# Fitting a nanobody to a charged patch on an archaeal heavy metal transporter

The site on this archaeal heavy metal transporter mixes two kinds of chemistry. Its helices and a neighbouring loop set greasy leucines and isoleucines among glutamates, lysines and an aspartate. A binder has to cover the former without stranding the latter away from water and without a partner.

The target sequence, possibly a single domain of the protein: MSVLELSYICIKSFILLIRMVKIEIKTKGMHCTSCEILVKDSLMEAGVDKVEASYKSGIISVDFDENKISKEDIIKIIKLEGYEIE

The starting nanobody: QVQLQESGGGLVQAGGSLRLSCAASGNILIIYEMGWYRQAPGKEREFVASIKRHGGTNYADSVKGRFTISRDNAKNTVYLQMNSLKPEDTAVYYCAVEALEIYGPDDLSTYWGQGTQVTVSS

Co-folded model of the target and the binder:
């Protein structure tokens, strides 16, 4: 495998990873650690890559591939769990 | 476009057991609730059992203690373990799923399977 072929494969893989998006969503109604666990579980099951949630701040941080799932889909899940979006 | 595939029905002697499965596939964002209904000839479709995403279960009085519902979220599959079967359990069993679709409407939609026959002989 030539150096040029290896470089092209590495660049192509990096471009695919750049499609990952991170968002932060401020919510109301999250009051406990179990709330964090449930919303994290729901978002991970829907196919996002990473979730951080804090009931103290009300912020849910989500890393996802916008070719697989939209920001609007993520908001729908958060609302389904009973939270309001600010 | 959510599709449901039931399996596991059949003929069994009274007192026997069957395990129904229902796999959901297609454009699924998240499944909130999965369940089973049944319809005997000449009767209306009736609720049997359901399970919510976070574990809550509900059973019709006629099946409590004999039937157990469970789900495998990784496979989008719900199971109904039916023990101590009676001739009165004879019916077509339908899977029902409440879910959100990717890029779909904001509200939960209900999807139904085509049904699987369960026949309990004396």
């Amino acid at each position: 495998m030539s150096v040029l072929e290896l470089s092209y494969i590495c660049i192509k893989s990096f471009i695919l990873l750049i499609r990952m998006v991170k968002i932060e969503i401020k919510t109301k109604g999250m009051h406990c650690t179990s709330c964090e666990i449930l919303v994290k579980d729901s978002l991970m099951e829907a196919g996002v890559d990473k979730v951080e949630a804090s009931y103290k701040s009300g912020i849910i941080s989500v890393d996802f591939d916008e070719n697989k799932i939209s920001k609007e889909d993520i908001i729908k899940i958060i609302k389904l769990e009973g939270y309001e979006i600010e | 476009q959510v599709q449901l595939q039931e399996s596991g029905g059949g003929l069994v002697q009274a007192g026997g057991s069957l395990r129904l499965s229902c796999a959901a596939s297609g454009n699924i964002l998240i499944i909130y609730e999965m369940g089973w209904y049944r319809q005997a000839p000449g009767k209306e479709r009736e609720f049997v059992a359901s399970i919510k995403r976070h574990g809550g279960t509900n059973y019709a009085d006629s099946v409590k203690g004999r039937f157990t519902i469970s789900r495998d979220n990784a496979k989008n599959t719900v199971y109904l373990q039916m023990n101590s079967l009676k001739p009165e359990d004879t019916a077509v069993y339908y899977c029902a799923v409440e879910a959100l679709e990717i890029y779909g409407p904001d509200d939960l939609s209900t999807y139904w399977g085509q049904g699987t026959q369960v026949t309990v002989s004396s």

Numbering runs sequentially along each chain, with no antibody scheme applied. Every structure and every statement about binding here comes from computational prediction, not measurement.

At the outset, the nanobody's CDR1 loop lays L29, I30 and Y32 against target residues including I69, I77 and L80. In CDR2, R53 meets target S42 and E45, and H54 meets L38 and E81. CDR3 runs past target S70, D73, K76 and L80. Each step edits the current lead, initially this design, and is compared with it.

## Step 1: Y103F + D106P

These CDR3 edits are predicted to stabilize the complex, and the variant becomes the current lead. Y103 lay against target S70, while F103 also covers loop residues K68 and I69 and keeps the backbone hydrogen bond to D73. P106 only grazes target K76, where D106 rested, and binder I30 loses touch with target I77. Shedding the hydroxyl may let the ring settle closer, and proline may stiffen CDR3, but their effects cannot be separated.

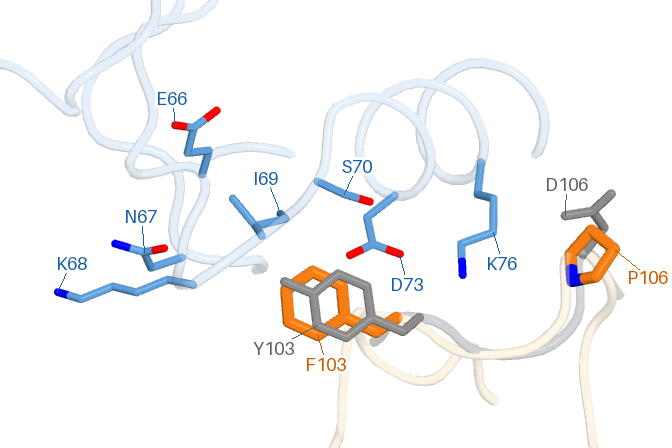
Y103F + D106P near target K68, I69, S70, D73 and K76, with old side chains gray, new ones orange and target residues blue. Throughout, dashed lines are the polar contacts of just the one model drawn; the description keeps to bonds found in a majority of the models.

## Step 2: L29I + G104K

Predicted affinity decreases sharply, and no reliable pose emerges. In the lead, L29 nestles against target I69, D73 and I77, and the G104 backbone hydrogen-bonds to target K76. Isoleucine changes the branching at a snug contact, while lysine brings bulk and a like charge toward K76. Either could be responsible.

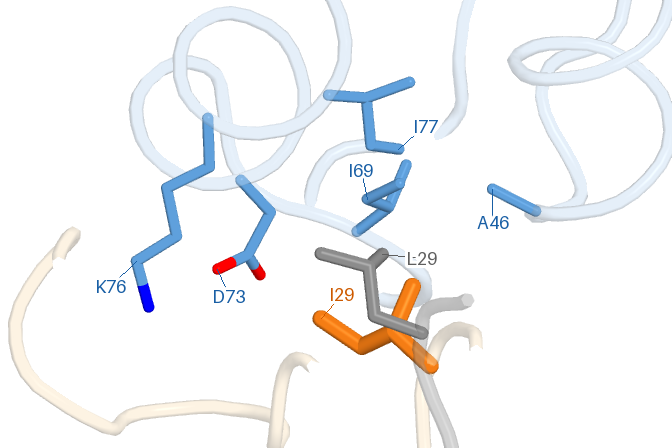
L29I beside target I69, D73 and I77.

## Step 3: I102R

This CDR3 edit ranks higher and is carried forward. I102 only brushed target K68 and D73, whereas R102 hydrogen-bonds to the backbone of A46 and K68. Arginine's reach and hydrogen-bond donors suit exposed carbonyls, which probably explains the gain.

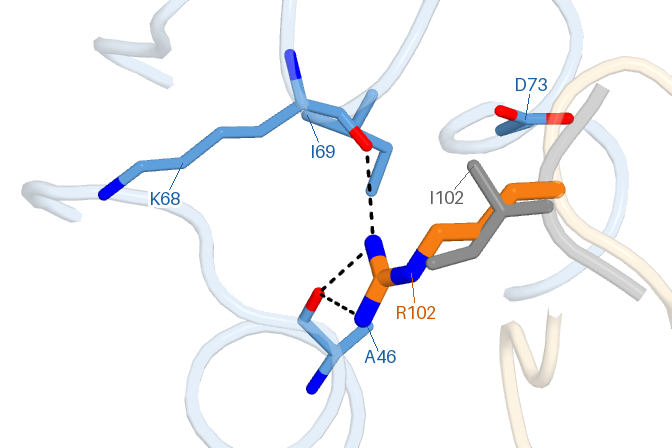
I102R among target A46, K68, I69 and D73.

## Step 4: L29I + Y32N

The two CDR1 edits are predicted to destabilize the complex, so the lead stands. I29 still touches target D73 and I77 but no longer reaches I69. N32 meets target L80 as tyrosine did, though with a smaller, more polar side chain. Thinner hydrophobic coverage at either spot could account for the loss.

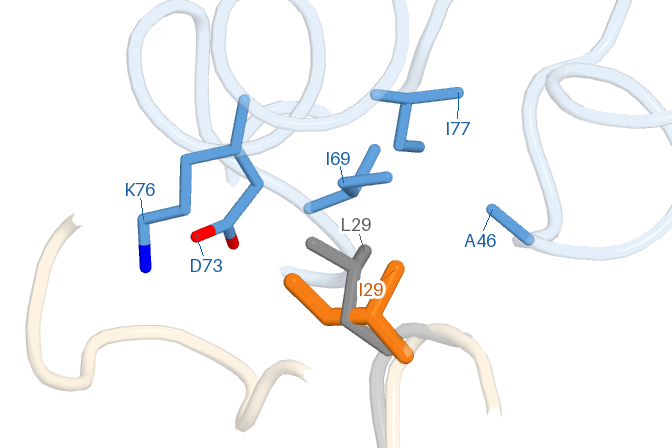
L29I with target I69, D73 and I77 nearby.

## Step 5: E101M + F103Y

This variant ranks far lower. M101 preserves the glutamate's backbone bond to target K76. Tyrosine at 103 still bonds to target D73 but gives up phenylalanine's contacts with K68, I69 and S70. Binder P106 now leans on K76, while P105 loses its backbone bond there. The lost loop coverage makes the returning hydroxyl the likelier culprit, though it is not tested alone.

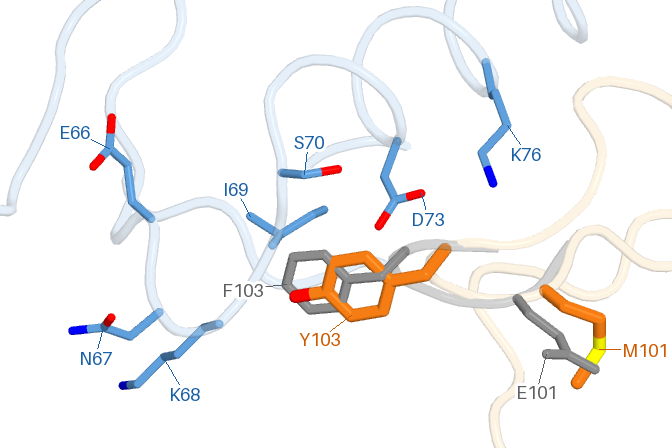
E101M + F103Y alongside target K68, I69, S70, D73 and K76.

## Step 6: R53E + P106I

Predicted affinity decreases steeply, with no dependable placement of the nanobody. The lead's R53 hydrogen-bonds to target S42 and forms salt bridges with E45 and E81, so a glutamate here would face like charges. That repulsion is a plausible cause, although replacing P106, which hardly contacts the target, could also loosen CDR3.

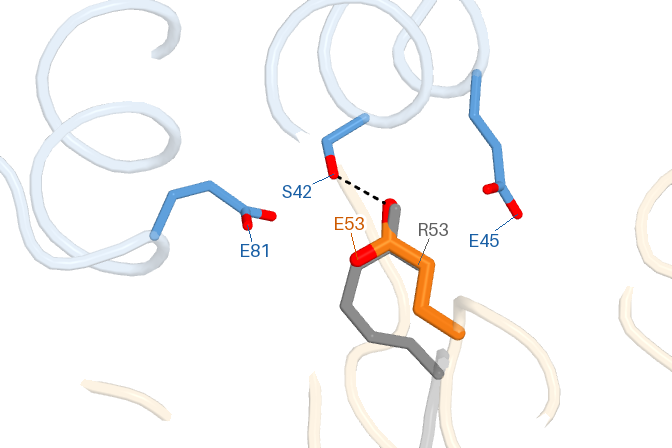
R53E facing target S42, E45 and E81.

## Step 7: L29Y + L108M

The pair is predicted to destabilize the complex severely, leaving the pose uncertain. Tyrosine may be too large for the space L29 fills between target I69, D73 and I77. In CDR3, methionine replaces the leucine resting on target L80 with a more flexible chain, which may add to the cost.

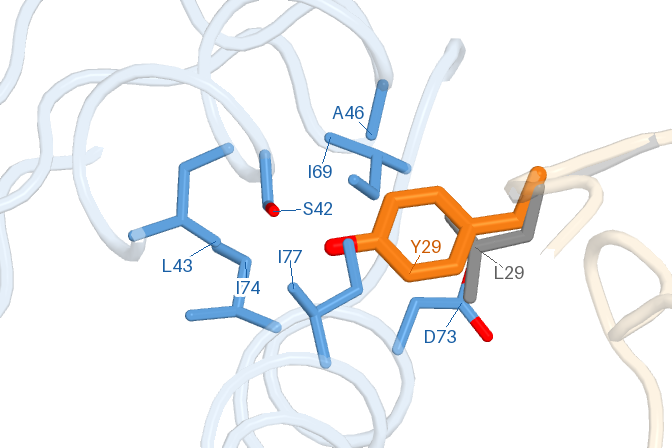
L29Y overlaid on the lead's pose, near target I69, D73 and I77.

## Step 8: I30H + L100W

The result ranks far lower and has no convincing pose. I30 has been lying along the target's helices at S42, and CDR3's L100 against target K76. Both aliphatic side chains become rigid rings, one polar and one very large, and either might fit poorly.

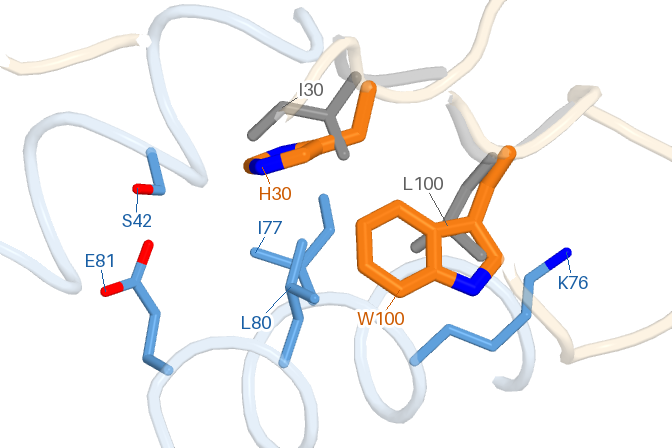
I30H + L100W overlaid on the lead's pose, with target S42, K76, I77 and L80.

## Step 9: G104W

With this single edit, predicted affinity decreases drastically and the binding mode becomes unclear. G104 offers its backbone to target K76. Glycine can approach closely and adopt angles that other residues resist, so this stretch of CDR3 probably needs its small size or flexibility. The same reasoning fits G104K in step 2.

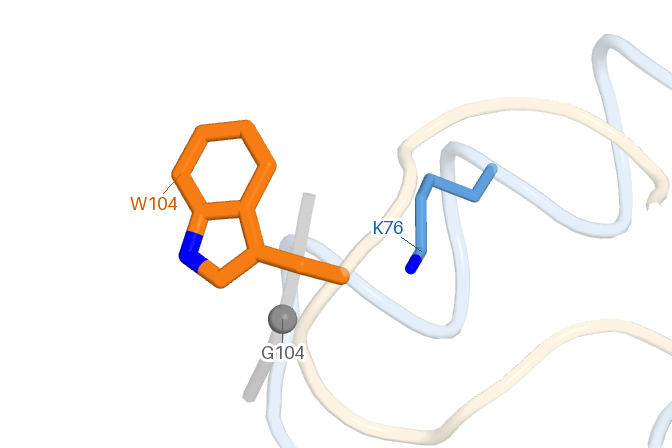
G104W next to target K76.

## Step 10: L100I + P106S

Predicted affinity is essentially unchanged, and the lead is kept. I100 rests on target K76 as leucine did. S106 makes a backbone bond to K76 that proline lacked, but those from binder E101 and P105 disappear. The gains and losses around this lysine may roughly cancel.

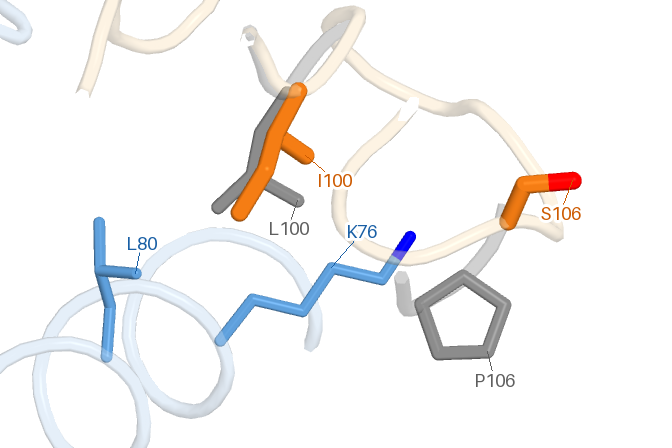
L100I + P106S near target K76 and L80.

## Step 11: L29I + L100Y

This combination ranks far lower, and its pose cannot be trusted. The edits replace the leucine against target I69, D73 and I77 and the one against K76. Since L29I retains a pose in step 4, suspicion falls partly on an oversized ring at 100, echoing the tryptophan of step 8.

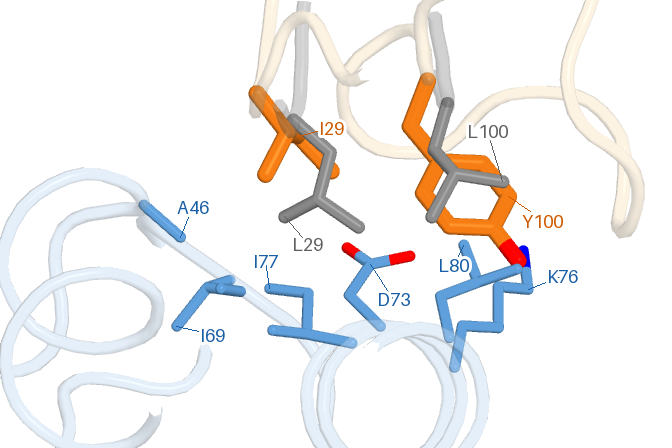
L29I + L100Y with target I69, D73, K76, I77 and L80.

## Step 12: L100V

The edit is predicted to destabilize the complex. Where leucine pressed against target K76, valine only skims K76 and L80, and a new contact from binder P106 to K76 does not make up for it. Valine seems too short. Together with the isoleucine and aromatic variants, this suggests a preference for a side chain of leucine's size.

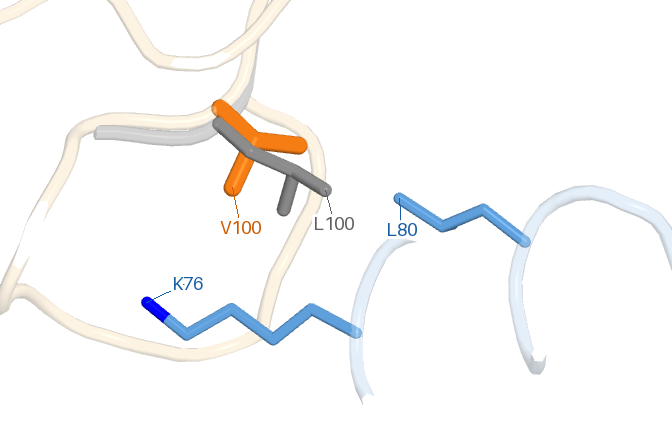
L100V beside target K76 and L80.

## Step 13: L29R + L108N

Predicted affinity decreases greatly, and the nanobody finds no well-defined position. Both leucines cover hydrophobic target residues, L29 at I69 and I77 and L108 at L80. Polar replacements likely suit these spots badly, even with target D73 available as a partner for arginine.

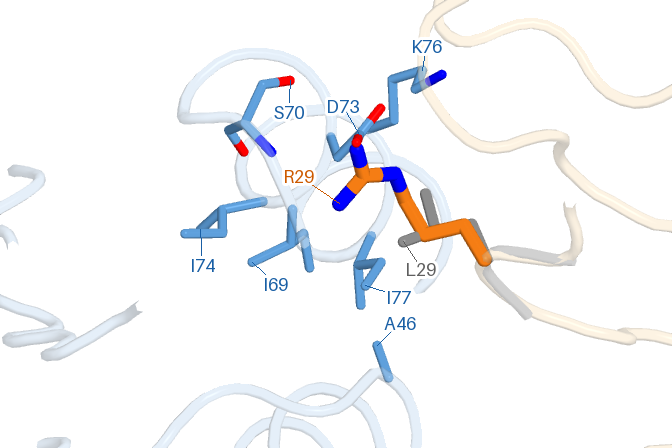
L29R overlaid on the lead's pose, near target I69, D73 and I77.

## Step 14: R102W + F103H

These neighbouring edits rank far lower, with no credible pose. Tryptophan is unlikely to reproduce arginine's bonds to the backbone of target A46 and K68. Histidine offers a smaller, more polar ring where phenylalanine covered target K68, I69 and S70. Both losses may matter.

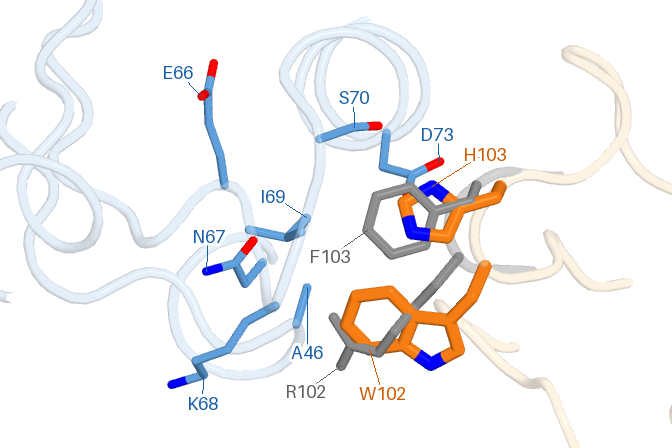
R102W + F103H around target A46, K68, I69 and S70.

## Step 15: I30D + Y32F

A strong destabilization is predicted, and the pose is unresolved. Y32F keeps a ring available for target L80. I30D is the harsher change, putting a negative charge where isoleucine meets target S42, on a face that already carries E45 and E81. It is the likelier cause, though the pairing leaves this open.

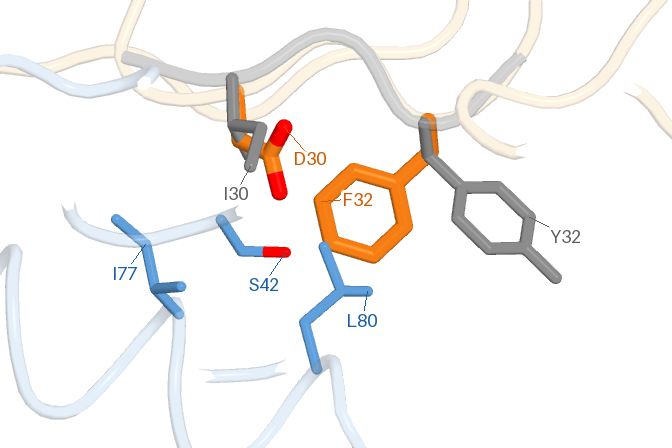
I30D + Y32F overlaid on the lead's pose, with target S42, I77 and L80.

## Step 16: Y32K + M34S

Predicted affinity increases, making this the current lead. K32 takes over tyrosine's contact with target L80, presumably through its hydrocarbon stem. Position 34, also in CDR1, has no stable target contact before or after. Elsewhere, binder H54 now lies against target E81, and the nanobody's framework residue N73 touches target E45. Added positive charge may suit this acidic neighbourhood, or S34 may let the loops shift, but the contacts do not decide between them.

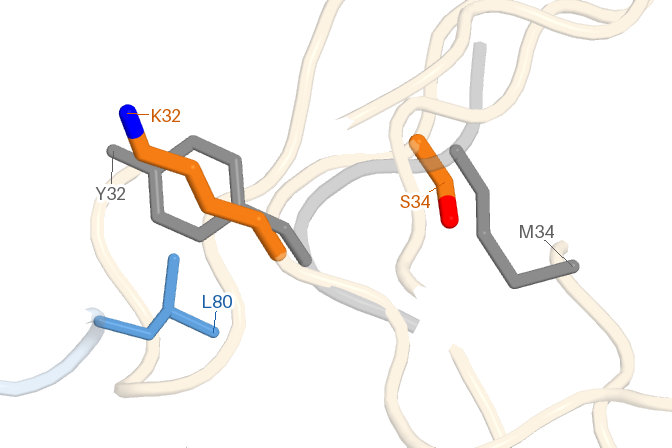
Y32K + M34S shown with target L80.

## Step 17: L29N

On its own, this edit ranks far lower and leaves no reliable pose. Asparagine is close to leucine in shape, but it brings a polar amide to the contact with target I69, D73 and I77. This is the clearest sign that position 29 needs hydrophobic character.

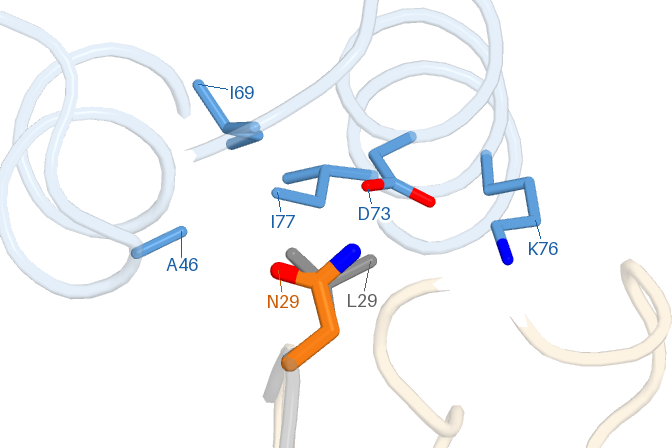
L29N among target I69, D73 and I77.

## Step 18: E101I

The variant ranks about level with the lead, which stays in place. I101 makes the same backbone bond to target K76 as E101. The side chain appears to matter little, which supports suspecting F103Y in step 5.

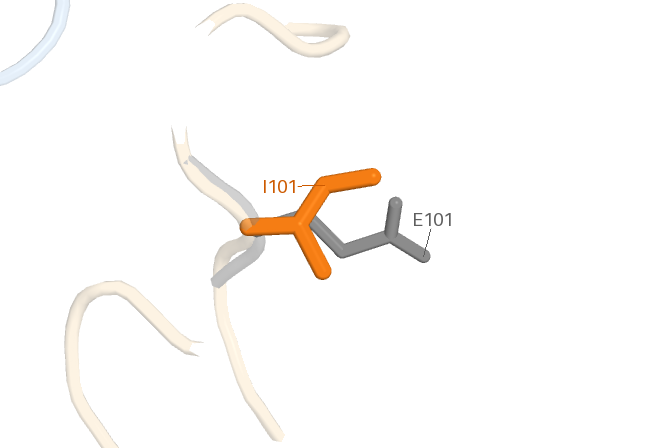
Close-up of E101I, with no target residue near enough to be drawn.

## What this target wants from a binder

The best design overall comes from step 16. It carries Y32K + M34S + I102R + Y103F + D106P, ranks far higher than the start and has a confidently predicted interface.

Its sequence: QVQLQESGGGLVQAGGSLRLSCAASGNILIIKESGWYRQAPGKEREFVASIKRHGGTNYADSVKGRFTISRDNAKNTVYLQMNSLKPEDTAVYYCAVEALERFGPPDLSTYWGQGTQVTVSS

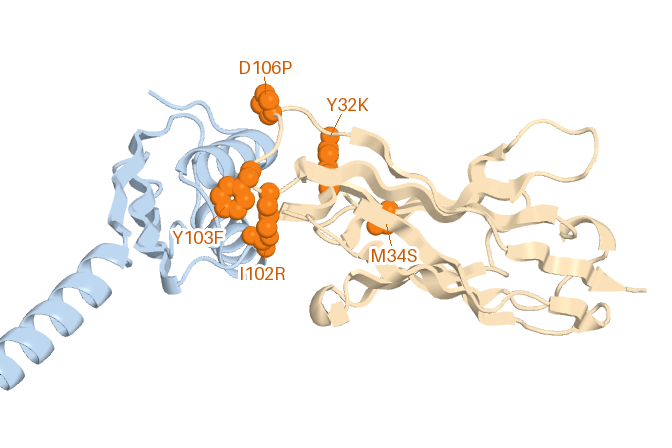
The whole final complex, with the target pale blue, the binder pale orange and side chains that differ from the start as orange spheres.

The predictions favor well-fitted hydrophobic side chains at the centre: leucine at binder position 29 against target I69 and I77, leucine or perhaps isoleucine at 100 against K76, and phenylalanine at 103 over the target's loop. Binder I30 and L108 also look worth keeping, though they are only ever edited in pairs.

Around these, the predictions favor long, positively charged side chains: R53 for target E45 and E81, R102 for the backbone of A46 and K68, and, less certainly, K32 beside L80. Binder H54 adds a hydrogen bond to target E81. Target K76 is held largely by the CDR3 backbone, with glycine preferred at 104 and some freedom at 101 and 106.

The predictions argue against polar residues at 29, bulk at 104 and a shorter side chain at 100. On the weaker evidence of paired edits, they also discourage aromatic rings at 29 or 100, polar rings at 103, and acidic residues at 30 or 53.